Substitutions in a minibinder against a Stenotrophomonas immunity protein

The target is an immunity 42 family protein from Stenotrophomonas, possibly a single domain of it.

Target sequence: MEMTVFGDPNNFALIAASVRSWNEKPGAGNGIFHFVVDGRVFPRRARVSTLSADIGSLSPGNALVDLPENSEVSSLDADDAFRFLLNGMLPYILMDEDEIPEDFQTDYTFQASTNNLEDENCFAFAVRVGNQVRVLAAEIVPDPCAEGKCLVDVSEAWIDLRELAEIIDLAKEALKNLSI

Starting binder: MRAGELAELFLQLVKEEGFDDVFEFDESVKKLIKGKATEKDIEKIKKKIEKSDDLSDSLKQLFKMFIKMYKKDKES

Backbone model:
Amino acid sequence: MEMTVFGDPNNFALIAASVRSWNEKPGAGNGIFHFVVDGRVFPRRARVSTLSADIGSLSPGNALVDLPENSEVSSLDADDAFRFLLNGMLPYILMDEDEIPEDFQTDYTFQASTNNLEDENCFAFAVRVGNQVRVLAAEIVPDPCAEGKCLVDVSEAWIDLRELAEIIDLAKEALKNLSI
Amino acid sequence: MRAGELAELFLQLVKEEGFDDVFEFDESVKKLIKGKATEKDIEKIKKKIEKSDDLSDSLKQLFKMFIKMYKKDKES
Repeated sequence: MEMTVFGDPNNFALIAASVRSWNEKPGAGNGIFHFVVDGRVFPRRARVSTLSADIGSLSPGNALVDLPENSEVSSLDADDAFRFLLNGMLPYILMDEDEIPEDFQTDYTFQASTNNLEDENCFAFAVRVGNQVRVLAAEIVPDPCAEGKCLVDVSEAWIDLRELAEIIDLAKEALKNLSI
Repeated sequence: MRAGELAELFLQLVKEEGFDDVFEFDESVKKLIKGKATEKDIEKIKKKIEKSDDLSDSLKQLFKMFIKMYKKDKES
């Protein structure tokens, strides 16, 4: 893999790179995988990713590819938008148990984050607005001062939908070239 | 500084590939992490990275992107 950053790390980018020492054979496909949103890296630390799994999950069913719309989110600031989308997918992270409807239905429609991110409590969502995509990401950290509560510092990027498609295409092309 | 997280990721990968002695104790690299590197410090680090036969192309590219972000932050 000759290229490690796909996109603009000051706005939206993917980091995908093999790590030589993590592979017994050239082309084994272990490496790092991160989202970069507004200069913030998710997850922050290097950890082993099976690159074919994480890059491969950027496919139909992922919000970065499906580009779903949501009018309820368009009027919300980044923090409220992220919390709204997270509560639709994983309500028990931020909501008290008695706040969760008994008939709750999990909604993965806007999920952008891959397993490598979510294993480190990093979540990302994508929502299309016209010709742009709103990407929202945060690491969920337990609040040391409020038992049972979490700290959420949301990063936001707006990216042209064609530029986003190119980033994903470049990352998938780089995966094909791992063993060369 | 926004560039700081990429710098920390870069240093972690340098350590994982076994080159931490070369970079971890470098004074210019320490300044870079703290957001205090001068243009002279950046050029020293660039030369060290370019001369390294052991660093992967992936690590060299990550560093190049970090430097772009660092310079943009300083211009703000």

All structures and binding outcomes here are computed predictions, not measurements.

The first mutant carries Met69Val, in the binder's helix 5, and predicted binding goes up sharply. The methionine lies against target Pro9 and Asn10, whereas valine sits against Pro9 and Gly39. Meanwhile binder Arg2 gains hydrogen bonds to target Asn10 and the Asp38 backbone, although binder Glu5 loses its packing with target Val41. The shorter side chain may make room for the arginine. This mutant becomes the parent.

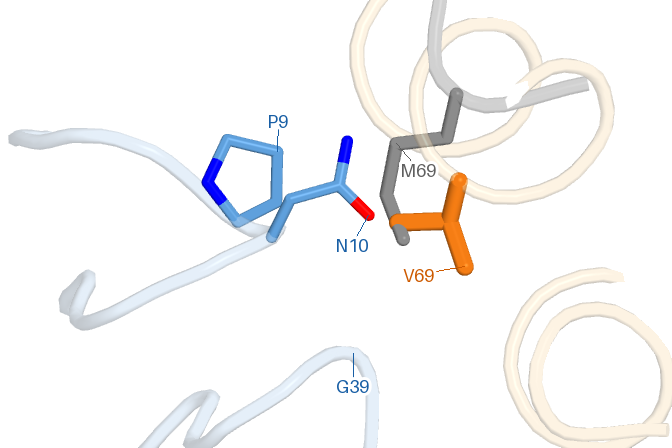
Met69Val beside target Pro9, Asn10 and Gly39, with the old side chain gray, the new one orange and target residues blue. In every panel, a dashed line is a polar contact in that particular model; a bond that most other predictions lack is treated as absent in the text.

Against that parent, Lys72Glu is predicted to leave a poorer binder. Both side chains touch target Asn10 from helix 5, and glutamate even adds a hydrogen bond, so the contacts do not explain the loss. Repulsion from nearby target Asp8 is one possibility.

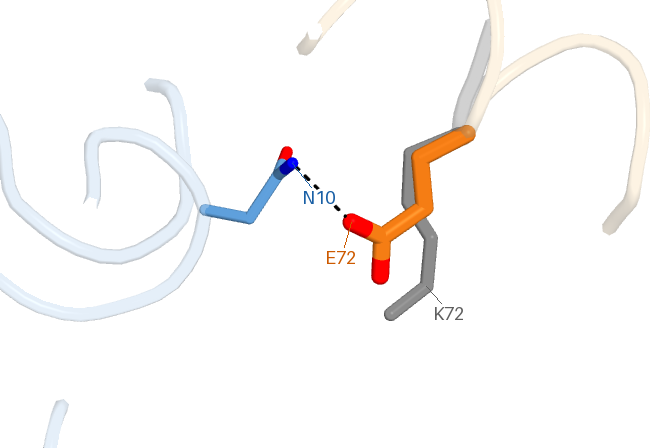
Lys72Glu next to target Asn10.

Of the parent and the Glu5Lys mutant, the better predicted binder is the parent. In helix 1, Glu5 lies against target Arg40 and Arg44 and forms a salt bridge with Arg40. Lysine gives up that bridge and brings a positive charge close to Arg44, which probably accounts for the drop.

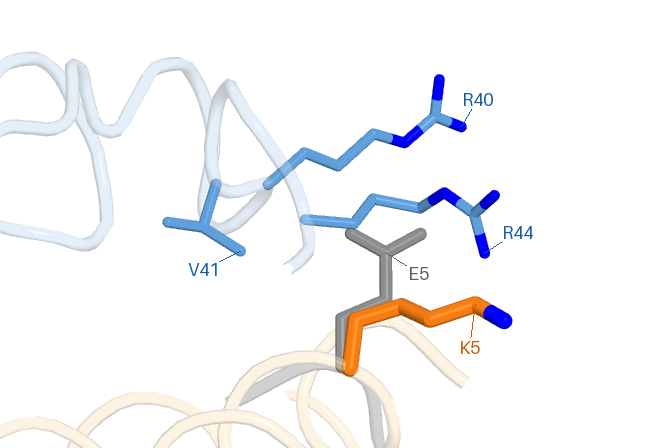
Glu5Lys with target Arg40, Val41 and Arg44.

If Glu5Arg, Leu6Lys, Leu13Val and Gln61Glu are applied together, binding is expected to fall steeply. In the parent, these positions meet target Arg40 and Arg44, Val41, Ile32, and Thr4, respectively. The mutant cannot be placed reliably. Two new positive charges facing the target's arginines are a plausible cause, but no single substitution can be blamed.

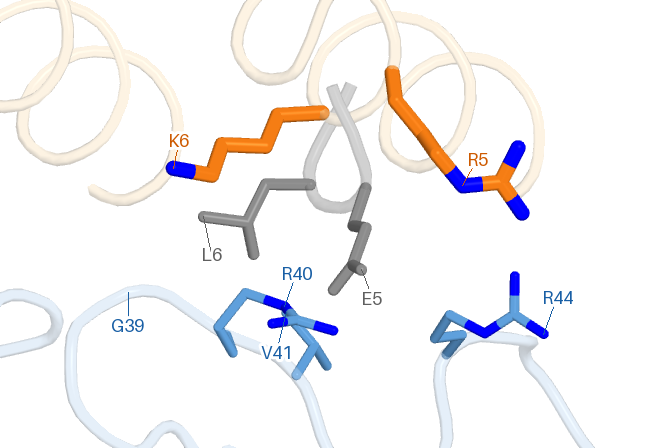
Glu5Arg and Leu6Lys, laid onto the parent's pose, near target Gly39, Arg40, Val41 and Arg44.

With Leu13Val alone, predicted binding is essentially unaffected. The smaller hydrophobic side chain still reaches target Ile32 from helix 1, and new hydrogen bonds from binder Gln61 to the target backbone bring no clear benefit. The previous collapse therefore seems to need the other substitutions. The parent keeps leucine.

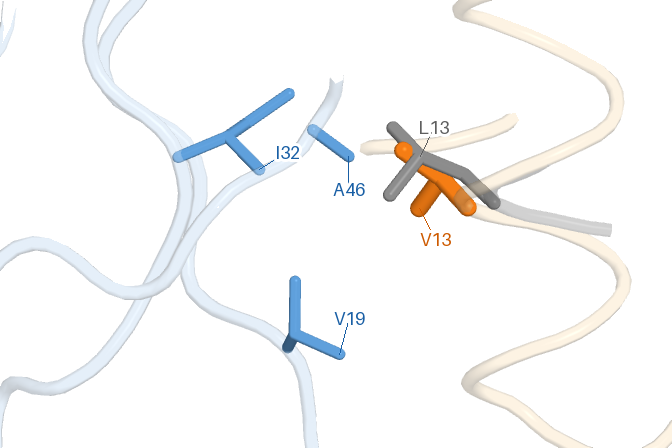
Leu13Val among target Val19, Ile32 and Ala46.

What happens with Leu9Ala is that modelled binding goes down a long way. Leu9 projects from helix 1 onto target His34 and Ala46, and with alanine there is no dependable bound arrangement. Trimming the side chain to a methyl group probably removes packing on which the interface relies.

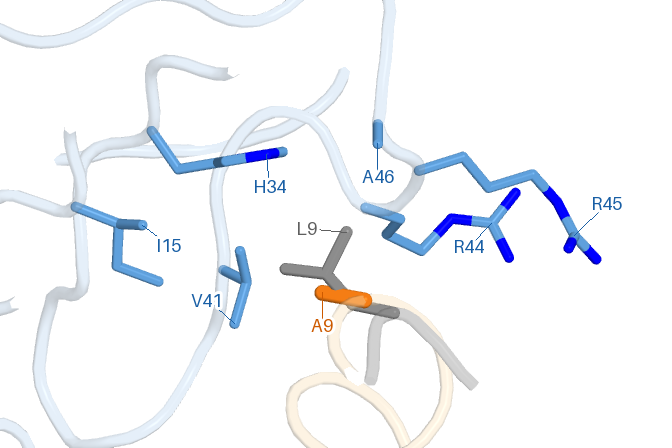
Leu9Ala with target Ile15, His34, Val41, Arg44, Arg45 and Ala46.

Compared with the parent, Glu5Asp is predicted to make a better binder. Aspartate stays against target Arg40 and Arg44, and although the salt bridge is absent in this model, it adds packing with target Val41 and a hydrogen bond to its backbone. The shorter acid seems to fit more closely while still suiting the basic surroundings. Asp5 is carried forward.

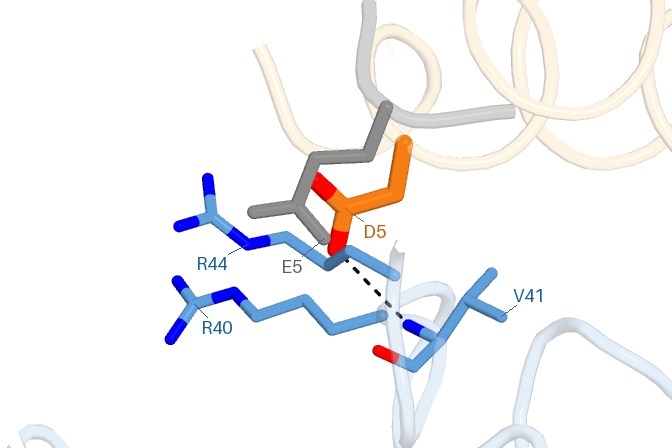
Glu5Asp beside target Arg40, Val41 and Arg44.

Between this parent and a mutant with Leu13Ala, Phe19Gln, Met65Tyr and Lys68Leu, the predictions favor the parent by far. Binder Leu13 touches target Ile32, and binder Phe19 only grazes target Arg20. In helix 5, Met65 covers target Val5, Pro9 and Ile15, while Lys68 meets target Pro9 and Asn10. Lost packing or crowding by tyrosine could matter, but the mutant gives no trustworthy complex in which to check.

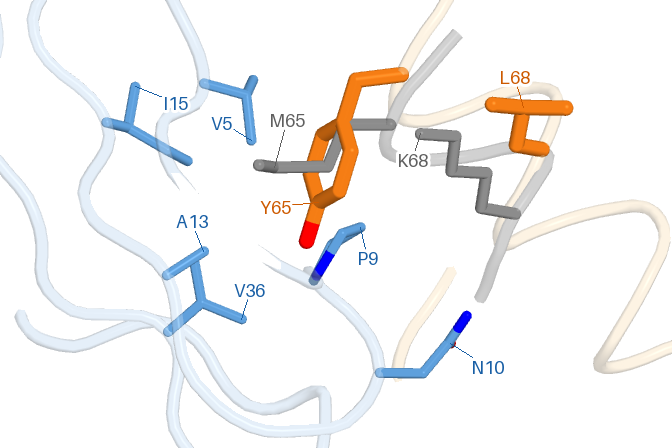
Met65Tyr and Lys68Leu with target Val5, Pro9, Asn10, Ala13, Ile15 and Val36.

If the binder takes Leu13Ile, Glu17Val, Val69Gln and Lys72Arg, computed binding drops heavily. Ile13 still touches target Ile32, but Val17 trades a salt bridge with target Arg20 for contact with Val19. Gln69 hydrogen-bonds to target Asn10 in place of packing against Pro9 and Gly39, and Arg72 pairs with target Asp8. Binder Arg2 and Asp5 lose their hydrogen bonds to target Asn10 and Val41. Those bonds accompanied the earlier gains, so their loss may outweigh the new contacts.

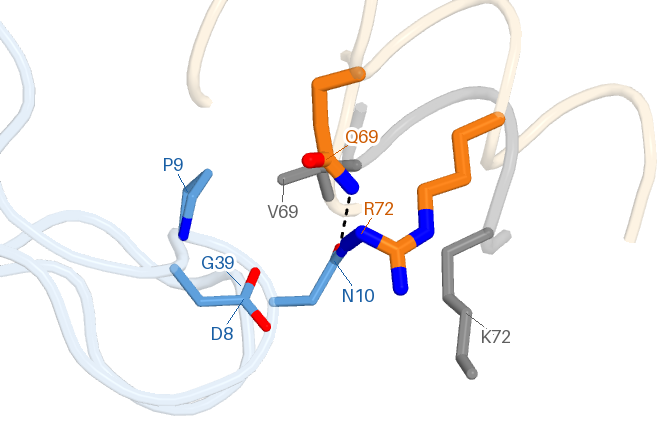
Val69Gln and Lys72Arg near target Asp8, Pro9, Asn10 and Gly39.

As for Asp5Glu, Leu9Met, Leu13Arg and Ser56Met together, predicted binding suffers badly. The set reverses the favorable change at position 5, alters the leucine against target His34, puts a charge opposite hydrophobic target Ile32, and enlarges a loop residue that hardly reaches the target. The mutant's placement is uncertain, and these effects cannot be separated.

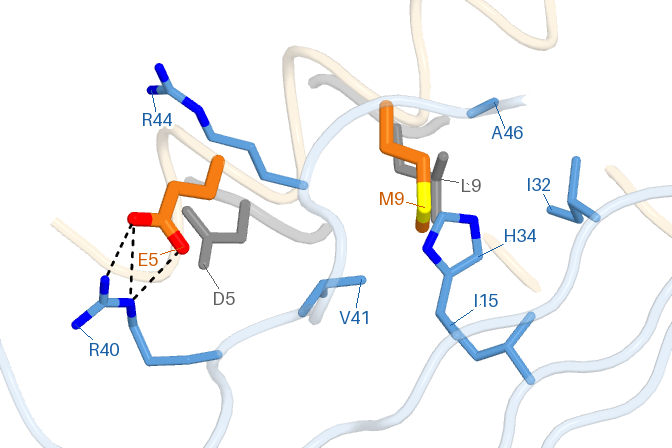
Leu9Met and Asp5Glu with target Ile15, Ile32, His34, Arg40, Val41, Arg44 and Ala46.

With Glu16Leu, in helix 1, predicted binding stays about where it is. Leucine loses the hydrogen bond to target Trp22 but still rests against that residue, and the binder's backbone still bonds to target Ser21. The carboxylate thus appears dispensable, though the parent retains it.

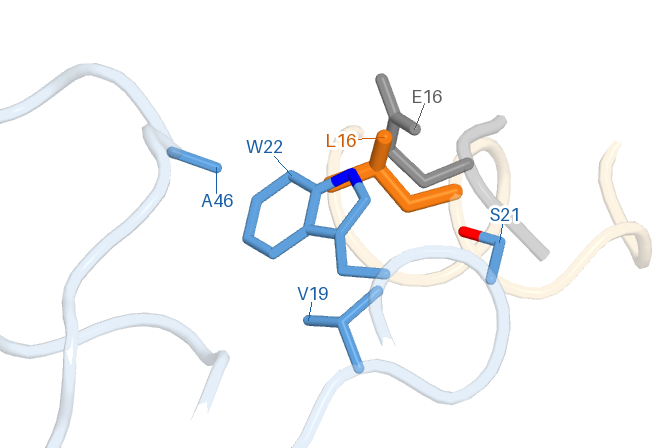
Glu16Leu beside target Val19, Ser21, Trp22 and Ala46.

Relative to the parent, Arg2Lys is predicted to give a weaker binder. At the start of helix 1, lysine preserves the salt bridge to target Asp38 and the packing along Asp38, Gly39 and Arg40. It loses the hydrogen bonds to target Asn10 and the Asp38 backbone, suggesting that arginine's branched guanidinium group supplies more than charge.

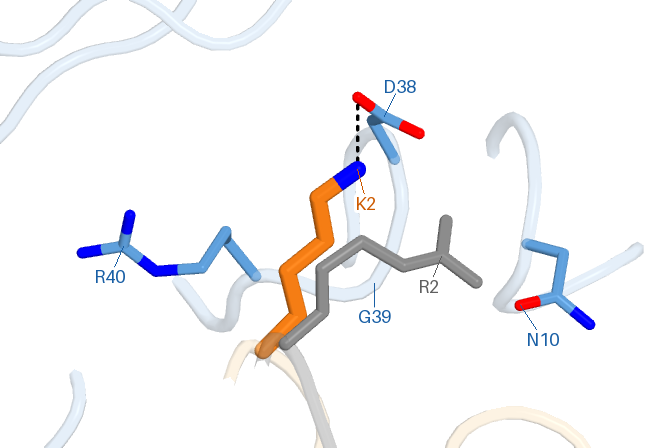
Arg2Lys with target Asn10, Asp38, Gly39 and Arg40.

Of the parent and the Gln12Glu mutant, neither is clearly the better predicted binder. This helix 1 position keeps its hydrogen bond to the backbone of target Ala46 and gains a salt bridge to Arg45. The cost of stripping water from the charges may cancel their attraction. The parent is unchanged.

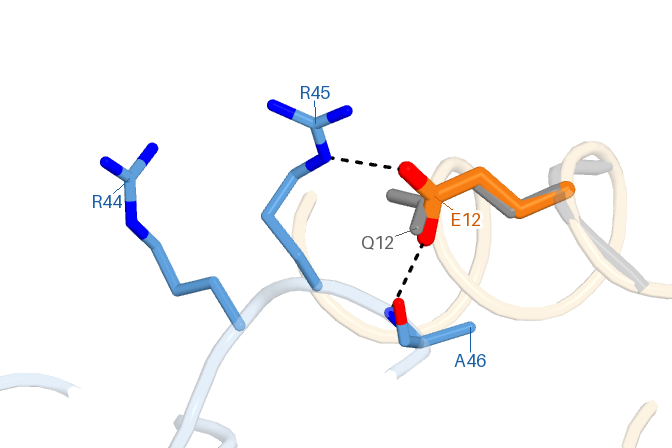
Gln12Glu near target Arg44, Arg45 and Ala46.

If Gln12Glu comes with Glu8Gln, Leu62Ile and Met65Ala, binding is expected to go up. Glu12 again pairs with target Arg45, and position 8, previously without a steady contact, just brushes target Arg44 and Arg45. In helix 5, position 62 moves from a glancing contact with target Ile15 to packing against Thr4, while Ala65 keeps target Val5 and Pro9 but loses Ile15. Binder Ser58 and Gln61 gain hydrogen bonds to target Thr4 and the Glu2 backbone, respectively. Helix 5 may be better seated, but the credit belongs to the set, and all four substitutions enter the parent.

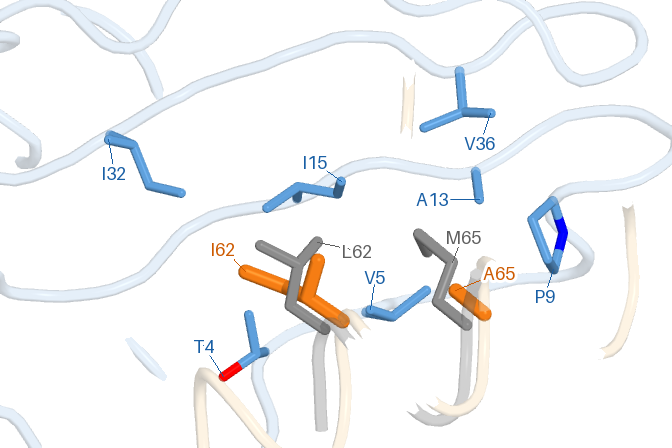
Met65Ala and Leu62Ile with target Thr4, Val5, Pro9, Ala13, Ile15, Ile32 and Val36.

In the case of Ile67Val, modelled binding is about the same. Neither side chain makes a persistent target contact from this helix 5 position, which fits the lack of effect. Isoleucine stays.

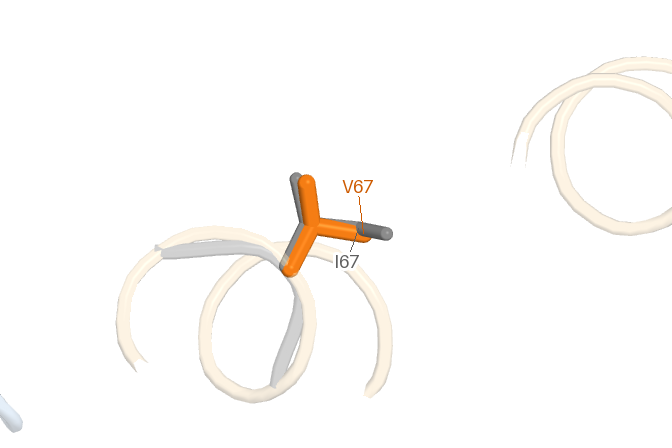
Ile67Val, with no target residue close enough to draw.

What follows from Asp5Thr, Gln8Leu, Ala65Pro and Lys68Ile is a large fall in predicted binding. In this parent, Asp5 has both a salt bridge to target Arg40 and its bond to the Val41 backbone, Gln8 is peripheral, and Ala65 and Lys68 touch target Pro9. Threonine removes the charge and proline could distort helix 5, but without a reliable complex both explanations remain guesses.

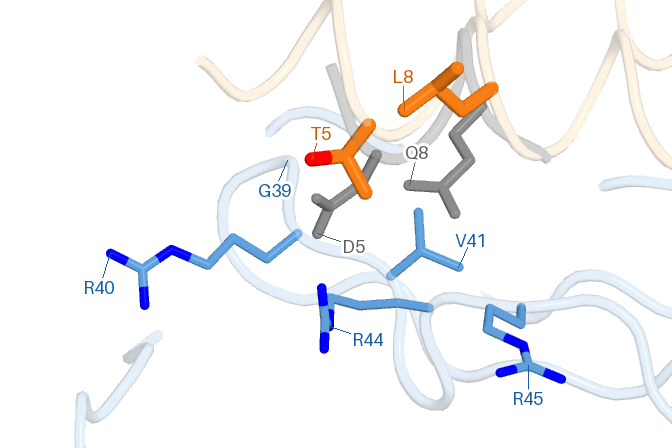
Asp5Thr and Gln8Leu beside target Gly39, Arg40, Val41, Arg44 and Arg45.

Against the parent, Glu12Leu, Gln61Asn, Val69Ile and Lys72Asp are predicted to leave a poorer binder. Leu12 touches target Ala46 but forfeits the hydrogen bond there and the salt bridge to Arg45. The shorter Asn61 loses glutamine's bonds to the backbone of target Glu2 and Thr4, while binder Ile69 and Asp72 keep their positions' contacts. The missing polar interactions could be responsible, as could another acid at position 72.

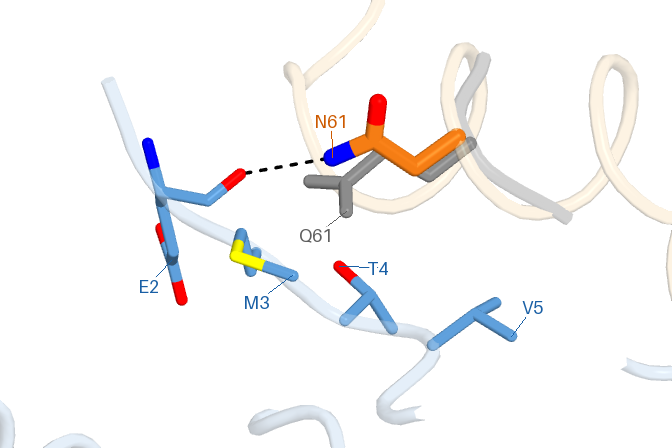
Gln61Asn with target Glu2, Met3, Thr4 and Val5.

The best design overall carries Glu5Asp, Glu8Gln, Gln12Glu, Leu62Ile, Met65Ala and Met69Val. It is predicted to bind far better than the start, with a confidently modelled interface.

Final binder: MRAGDLAQLFLELVKEEGFDDVFEFDESVKKLIKGKATEKDIEKIKKKIEKSDDLSDSLKQIFKAFIKVYKKDKES

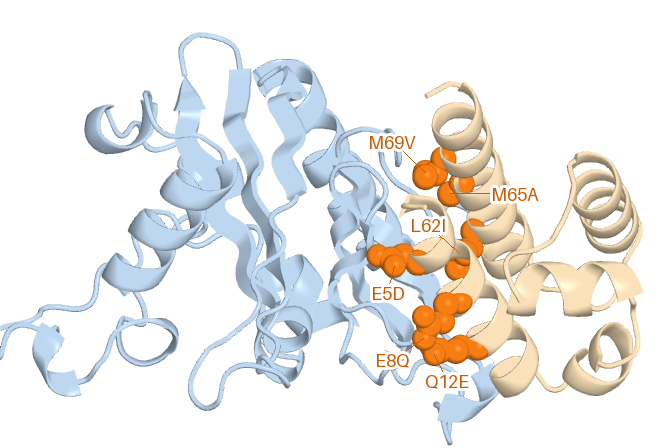
The final complex, with the target pale blue, the binder pale orange and side chains that differ from the start as orange spheres.

The predictions favor a binder that engages this target through helices 1 and 5. On helix 1, they favor arginine at position 2 to link target Asn10 and Asp38, a short acid at 5 against target Arg40, Val41 and Arg44, and leucine's bulk at 9 against target His34 and Ala46. There is more freedom at 12 (glutamine or glutamate), 13 (leucine or valine) and 16 (glutamate or leucine). On helix 5, they favor a compact hydrophobic residue at 69 against target Pro9 and Gly39. Binder Ser58, Gln61, Ile62 and Ala65 line the target's N-terminal stretch, though none is tested alone. The changes to avoid are a positive charge at 5, lysine at 2, alanine at 9 and probably any acid at 72, and an added hydrogen bond or salt bridge does not by itself ensure better predicted binding.